Substitutions in a nanobody against acylphosphatase

The target is an acylphosphatase from the Patescibacteria group: MKHLDILLSGRVQGVGLRYQAKETADKLGLYGCARNLNDGGVFIEAEGNKSSLNQFLEWLKSSPGISEIKESEISESKIKGYREFQIY

The starting nanobody, numbered sequentially along its chain, is: QVQLVESGGGLVQTGDSLRLSCAASGRTFSDSSVGWFRQAPGKERELVAAISDSGDIEYYADFAKGRFTISRDNAKNMLYLRMSSLKPEDTAVYYCAAWDGSTWSTRASRAAYWGQGTQVTVSS

Predicted complex (target, then binder):
């Protein structure tokens, strides 16, 4: 069981990315959240097993939908105990 | 402080495999996320792959997916990149990099420590 903090920059707001992240996380059994940041980025927290987390990162790397992810910053941190994946 | 020394580069043919090694010295290797960047002539340095300090989370650039494998051996302070199905467009200087702590980034300017680089040349 792992927790990732994922910071995305590029064309990531207003492109359906957070909704798609929720759909993908739900399919992979990941919990967490996705939210817009004031600087135009998106911040995602994802919790689950390492296999599902690695698949989630592979999906993000594809610049899903009409998004264009130019840069990513990822770190492992403590489990927060999310019980669903929410969009803010 | 961490010192990083790459090895294993060379001239190979399209379709060949190579394994790059990075020897780390210093007291923080096992606490750090580490990875490989590459720089082709006239291009910016780009992330090839990264692996978390735990070794559990791996990240690969699109061009590396399915062909390259990153791994680490914390007991030996070694980082590896196994490259297979090499193509001429993989020709570049490959750099070992380490971050401060468990965070890694696709942005090269975020890396804290760098090796000197090792040249990989893939002929057709």
């Amino acid at each position: 069981m792992k927790h990732l903090d994922i910071l995305l920059s590029g064309r990531v707001q207003g492109v359906g990315l957070r909704y798609q992240a929720k759909e993908t996380a739900d399919k992979l059994g990941l919990y967490g959240c996705a939210r817009n940041l004031n600087d135009g980025g998106v911040f995602i927290e994802a919790e689950g097993n390492k296999s599902s987390l690695n698949q989630f990162l592979e999906w993000l790397k594809s610049s899903p939908g009409i998004s264009e992810i130019k840069e990513s910053e990822i770190s492992e941190s403590k489990i927060k105990g999310y019980r669903e994946f929410q969009i803010y | 402080q961490v010192q990083l020394v790459e090895s294993g580069g060379g001239l190979v043919q399209t379709g060949d495999s190579l394994r790059l090694s990075c020897a780390a010295s210093g007291r923080t290797f096992s606490d750090s996320s580490v990875g490989w960047f590459r720089q082709a002539p006239g291009k910016e340095r780009e992330l090839v792959a990264a692996i978390s300090d735990s070794g559990d989370i791996e990240y690969y650039a699109d061009f590396a997916k399915g062909r390259f494998t990153i791994s680490r051996d914390n007991a030996k302070n070694m980082l590896y990149l196994r490259m297979s199905s090499l193509k001429p467009e993989d020709t570049a200087v490959y750099y070992c990099a380490a971050w401060d702590g468990s965070t890694w980034s696709t942005r090269a300017s975020r890396a804290a420590y760098w090796g000197q680089g090792t040249q990989v040349t893939v002929s057709s």

All structures and binding outcomes here are computer predictions, not measurements.

Q: D56->E in the binder's CDR2: good idea or bad idea for binding?

A: Neither; predicted binding holds about steady. D56 forms salt bridges with target K2 and K50, while the longer glutamate only grazes them. The mutant adopts a different pose, which makes the bridges' worth hard to judge. The starting design remains the incumbent, the best so far.

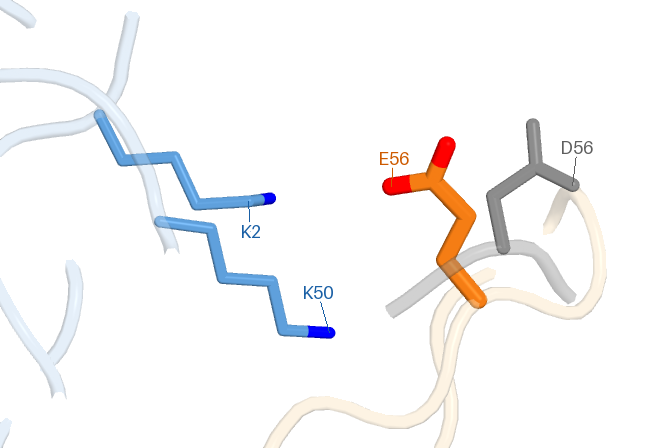
D56->E near target K2 and K50, with the old binder laid onto the new pose, the old side chain gray, the new one orange and target residues blue. Only one of the repeated predictions is pictured each time, with dashes for its possible hydrogen bonds; the text counts only contacts that most of the models share.

Q: Do S54->D and E58->T, both in CDR2, reduce the binder's hold?

A: No, the predicted hold becomes firmer, and this mutant becomes the incumbent. Binder position 54 trades a hydrogen bond to target E76 for a salt bridge with target K2, despite placing like charges near E76. T58 preserves a backbone hydrogen bond to target N54. The new bridge may help, but neither substitution is tested alone.

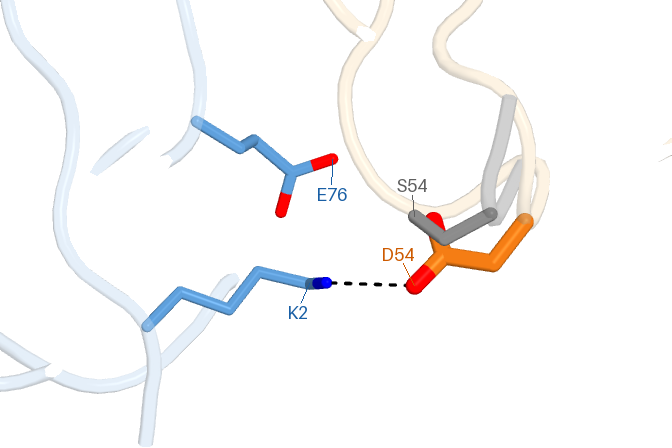
S54->D with target K2 and E76.

Q: Which way do T106->N and R107->P in CDR3 shift affinity?

A: Sharply downward, by prediction. N106 keeps the backbone pairing with target S72 but loses threonine's additional hydrogen bond there. P107 still touches target E71 but cannot form arginine's salt bridge. Proline also restricts the backbone, which may disturb the loop's fit along this target strand.

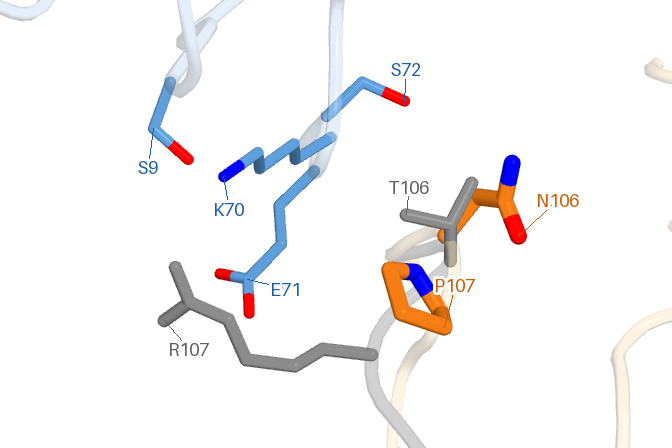
T106->N and R107->P with target S9, K70, E71 and S72.

Q: Does W104->I in CDR3 compromise recognition of the target?

A: No, predicted recognition improves, and the mutant is the new incumbent. Isoleucine keeps the backbone hydrogen bond to target I74 but gives up tryptophan's packing against it. Binder Y59 now rests against I74, and binder S105 hydrogen-bonds to target E73. The smaller side chain may let its neighbours settle closer.

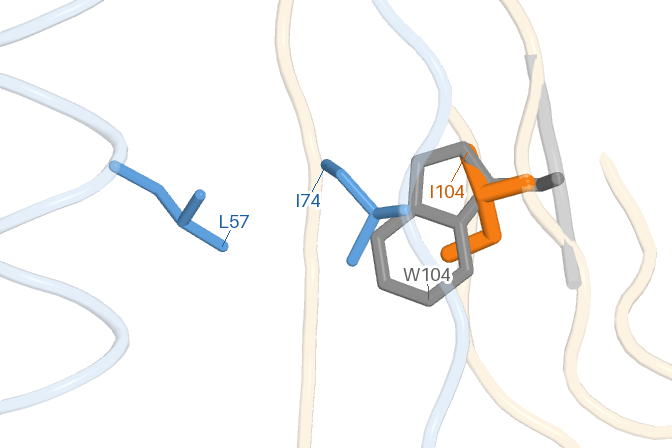
W104->I with target L57 and I74.

Q: Would I104->Y with R107->S likely compromise the hold?

A: Yes, the hold is expected to weaken. Tyrosine packs against target I74 while binder Y59 loses that contact, echoing the arrangement with tryptophan. Serine gives up the salt bridge to target E71. Either substitution could be responsible.

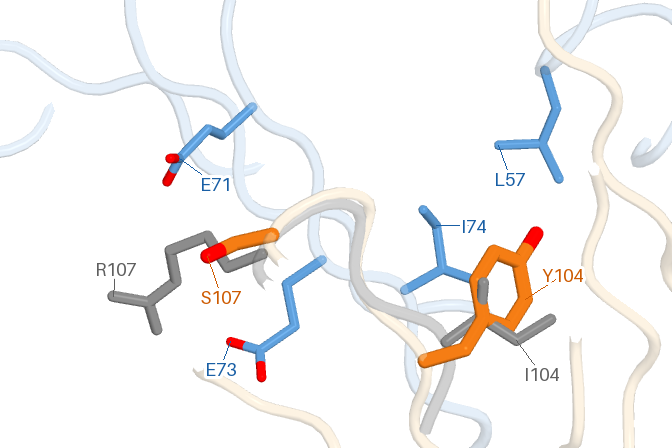
I104->Y and R107->S with target L57, E71, E73 and I74.

Q: S52->T with D54->E in CDR2: good idea or bad?

A: Bad; predicted binding drops steeply. The substituted positions behave much as before: 52 brushes target E76, and 54 bridges to target K2. However, binder D56 loses its salt bridge to target K50 and comes near the negative E76. The added bulk may push this acidic loop into a poorer arrangement.

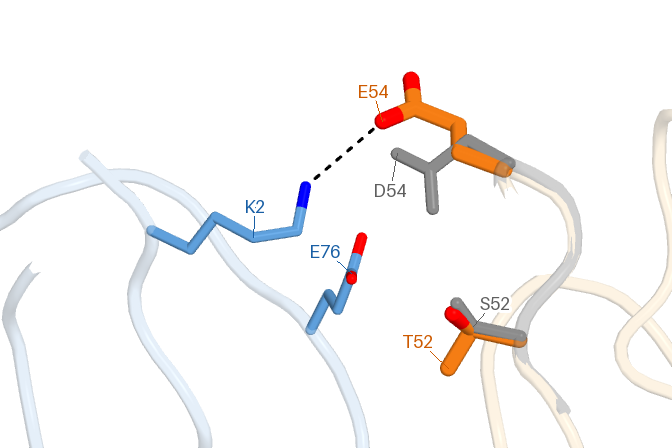
D54->E and S52->T with target K2 and E76.

Q: Does S52->T paired with S102->H in CDR3 reduce the hold?

A: Yes, the modelled hold is reduced. T52 again only brushes target E76. S102 sits against E76 and hydrogen-bonds to its backbone, whereas histidine merely skims the strand. That lost bond is a plausible cause, though T52 may contribute.

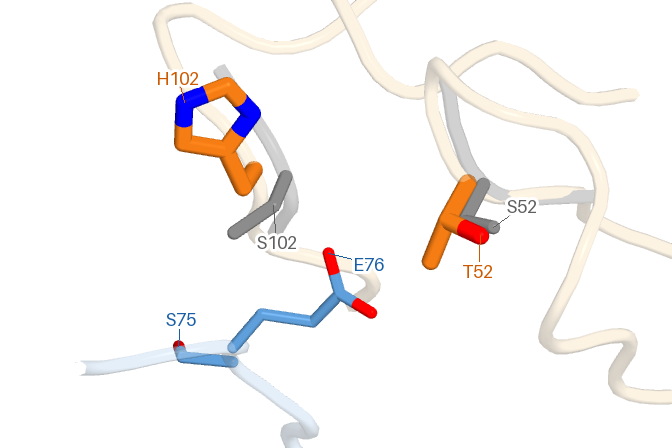
S102->H and S52->T with target S75 and E76.

Q: In which direction do D56->Y in CDR2 and T103->Q in CDR3 move affinity?

A: Downward; affinity is predicted to drop. Tyrosine hydrogen-bonds to the backbone of target M1 and K50 but forfeits the salt bridges to K2 and K50. Glutamine loses threonine's packing on target E73 and hydrogen bond to S75. Since D56->E shed those bridges at little cost, position 103 is a suspect, though that mutant had a different pose.

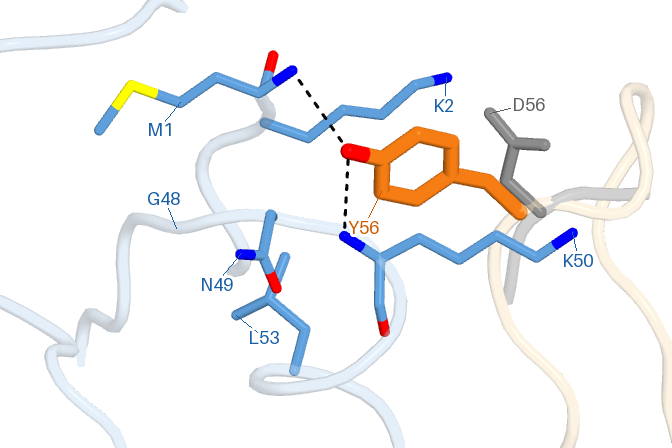
D56->Y with target M1, K2, N49 and K50.

Q: Does S32->R in CDR1 compromise recognition?

A: No, recognition improves in the prediction, making this the incumbent. Neither serine nor arginine touches the target consistently, and binder T106 loses some packing against target S72. The contacts do not explain the gain.

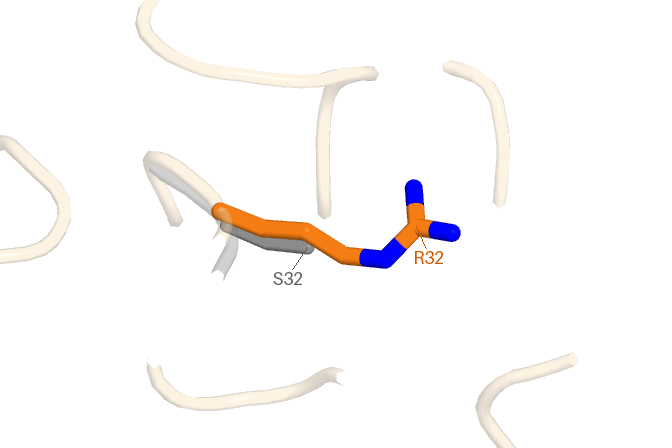
S32->R, with no target residue close enough to draw.

Q: Would D100->G with S102->G in CDR3 likely loosen the hold?

A: Yes, it is predicted to loosen. Binder position 100 has no lasting target contact either way. G102 lacks serine's hydroxyl and loses the hydrogen bond and packing at target E76. The glycines may also make the loop floppier.

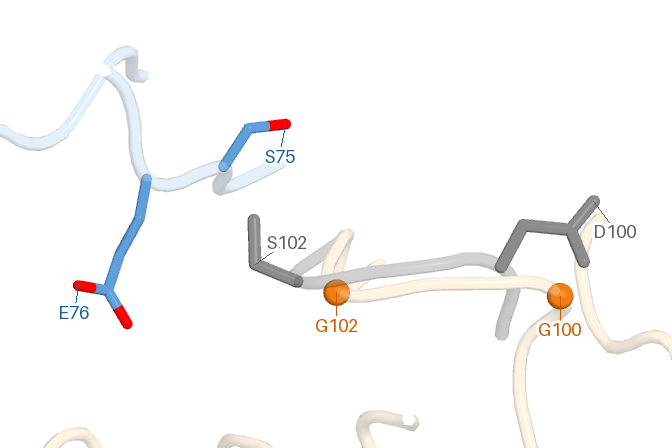
S102->G and D100->G with target S75 and E76.

Q: S102->G alone: good idea or bad?

A: Bad; computed binding drops. The hydrogen bond and packing at target E76 vanish again, as does the bond from binder S105 to target E73. This substitution is costly by itself, suggesting that serine's small polar side chain helps secure the loop.

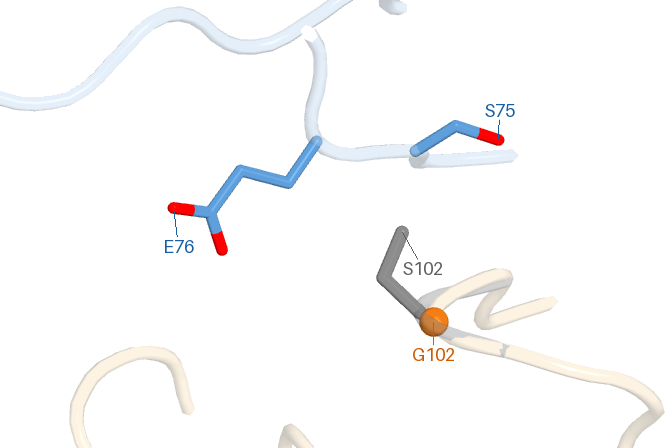
S102->G with target S75 and E76.

Q: Does W99->Y in CDR3 reduce the hold?

A: Yes, the predicted hold weakens. Neither ring stays in contact with the target, yet binder S102 loses its grip on target E76, and binder K65 its salt bridge to target E58. Tryptophan may support the binding loop from within the nanobody.

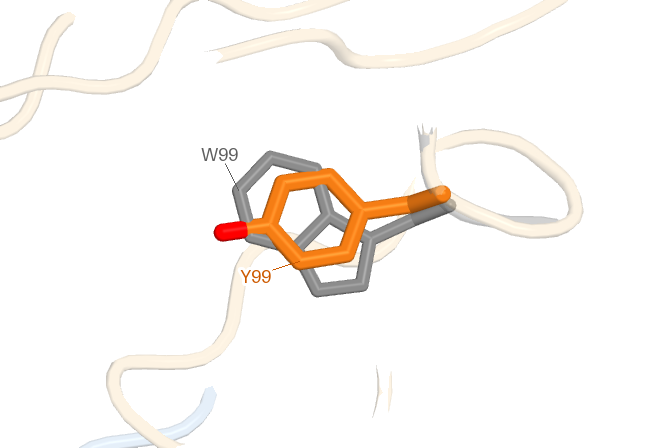
W99->Y, with no target residue close enough to draw.

Q: Which way does I104->A shift affinity?

A: Downward, the prediction says. The backbone bond to target I74 survives, but the S105 bond to target E73 and the K65 bridge to target E58 are lost. With both tryptophan and alanine faring worse than isoleucine, an intermediate size seems to position the surrounding residues best.

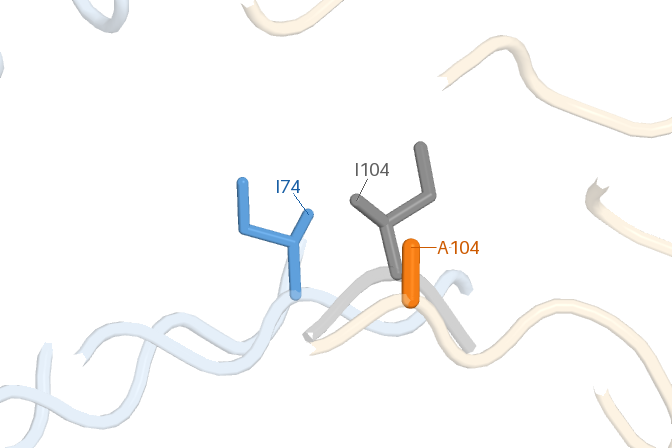
I104->A with target I74.

Q: Does T28->G in CDR1 compromise recognition?

A: No, predicted recognition is essentially unaffected. Neither residue engages the target steadily, so the threonine side chain appears dispensable. The incumbent stays.

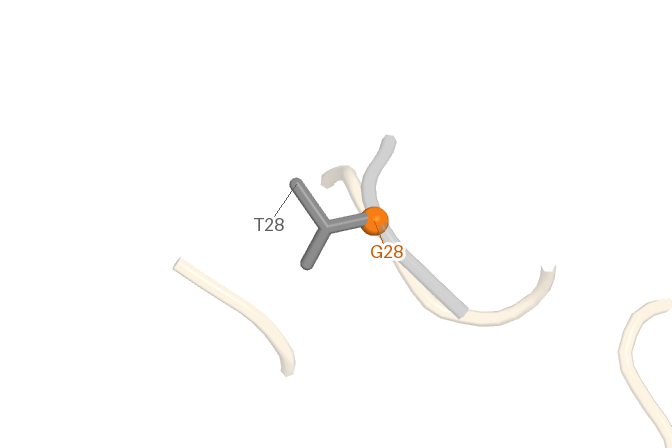
T28->G, with no target residue close enough to draw.

Q: Would D31->E in CDR1 likely compromise the hold?

A: Unlikely; the modelled hold stays about the same. The side chain lengthens and keeps its charge, but still finds no regular partner on the target.

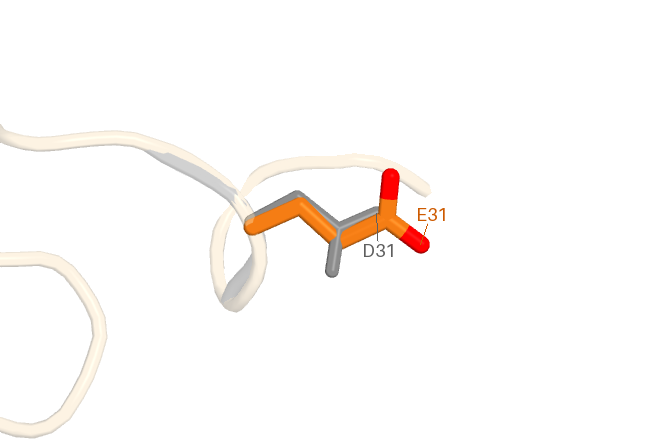
D31->E, with no target residue close enough to draw.

Q: T28->G and D31->E together: good idea or bad?

A: Neither, really; predicted binding holds steady. Both positions stay out of the interface, as they do when changed separately, and the pair is not carried forward.

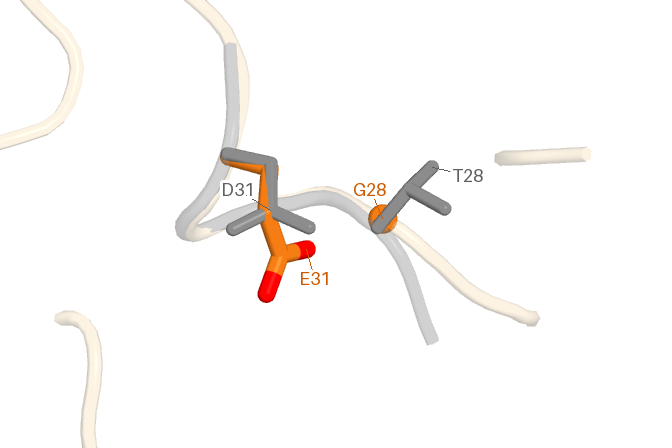
T28->G and D31->E, with no target residue close enough to draw.

Q: Does A112->G in CDR3 reduce the hold?

A: No, the computed hold hardly changes. Position 112 makes no lasting target contact with or without its methyl group. Binder T106 regains packing against target S72, to no evident benefit.

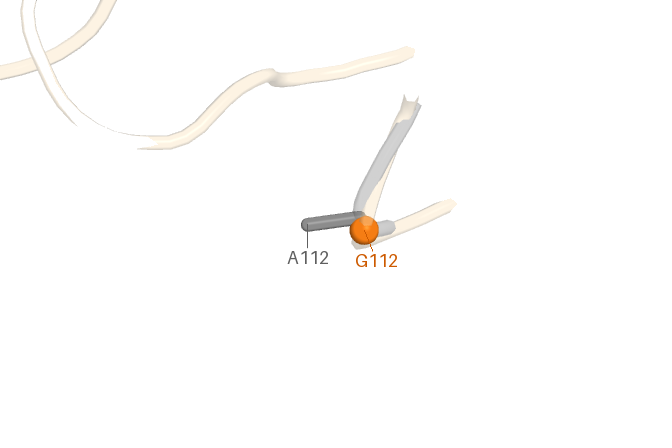
A112->G, with no target residue close enough to draw.

Q: In which direction does S33->A in CDR1, combined with S102->G, move affinity?

A: Far downward, by prediction. G102 again loses serine's contacts with target E76, and binder K65 loses its bridge to target E58. The drop exceeds that of S102->G alone, so S33->A seems to add an indirect cost in this pairing, despite having no steady target contact.

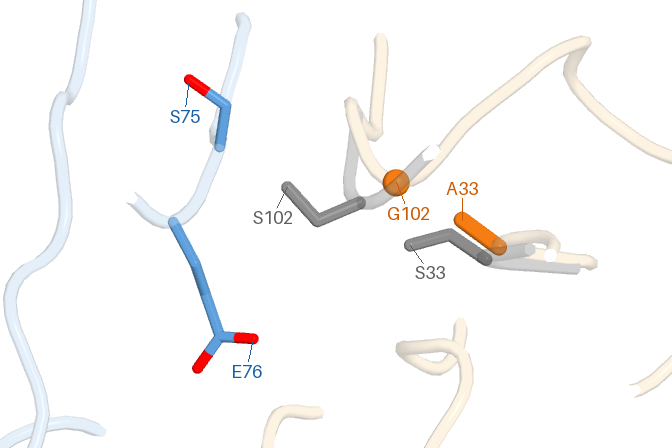
S102->G and S33->A with target S75 and E76.

Q: Does T103->N in CDR3 compromise recognition?

A: Yes, predicted recognition is badly compromised. Threonine lies against target E73, while asparagine touches S75 instead, and the neighbouring binder S102 loses its contacts with target E76. Threonine's branched shape favors an extended backbone and may keep the loop aligned, which would also fit the earlier result with glutamine.

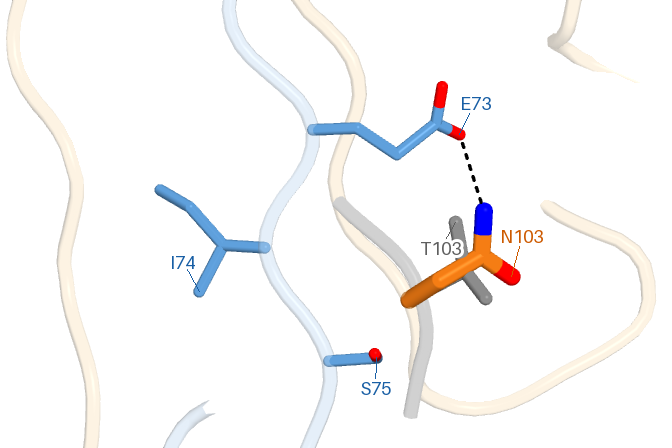
T103->N with target E73, I74 and S75.

The best design overall carries S32->R, S54->D, E58->T and W104->I, and is predicted to bind far better than the start, with a confidently modelled interface: QVQLVESGGGLVQTGDSLRLSCAASGRTFSDRSVGWFRQAPGKERELVAAISDDGDITYYADFAKGRFTISRDNAKNMLYLRMSSLKPEDTAVYYCAAWDGSTISTRASRAAYWGQGTQVTVSS

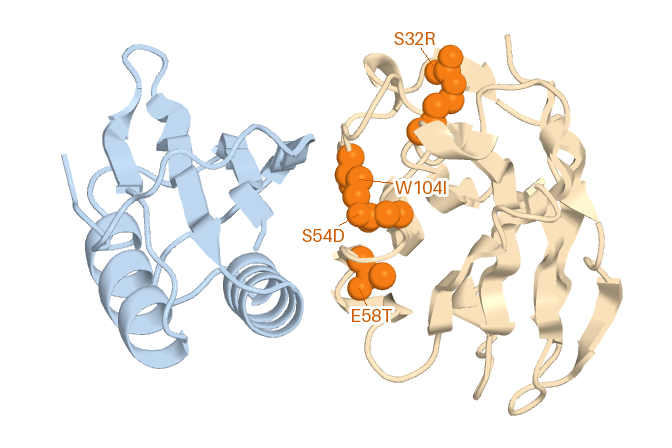
The whole final complex, with the target pale blue, the binder pale orange and side chains that differ from the start as orange spheres.

The predictions favor a CDR3 that runs along the target strand from E71 to E76, pairing backbones at S72 and I74. It does best with serine at binder 102, threonine at 103 and a medium-sized hydrophobic isoleucine at 104. Binder S105, T106 and R107 supply hydroxyls and positive charge for this acidic stretch, though none is tested alone.

Elsewhere, the favored design offers short acidic side chains at binder 54 and 56 to target K2 and K50. Binder I57 nestles against target L4 and L53, Y59 meets target K61 and I74, and framework D62 and K65 pair with the opposite charges of target K61 and E58. Away from the contacts, the predictions prefer arginine at binder 32 and tryptophan at 99, and tolerate the changes tried at 28, 31 and 112.

They disfavor glycine at binder 102, asparagine at 103, and either tryptophan or alanine at 104. Pairs that remove the charge at 107 or enlarge 52 also fare poorly, although the blame there cannot be assigned to one substitution.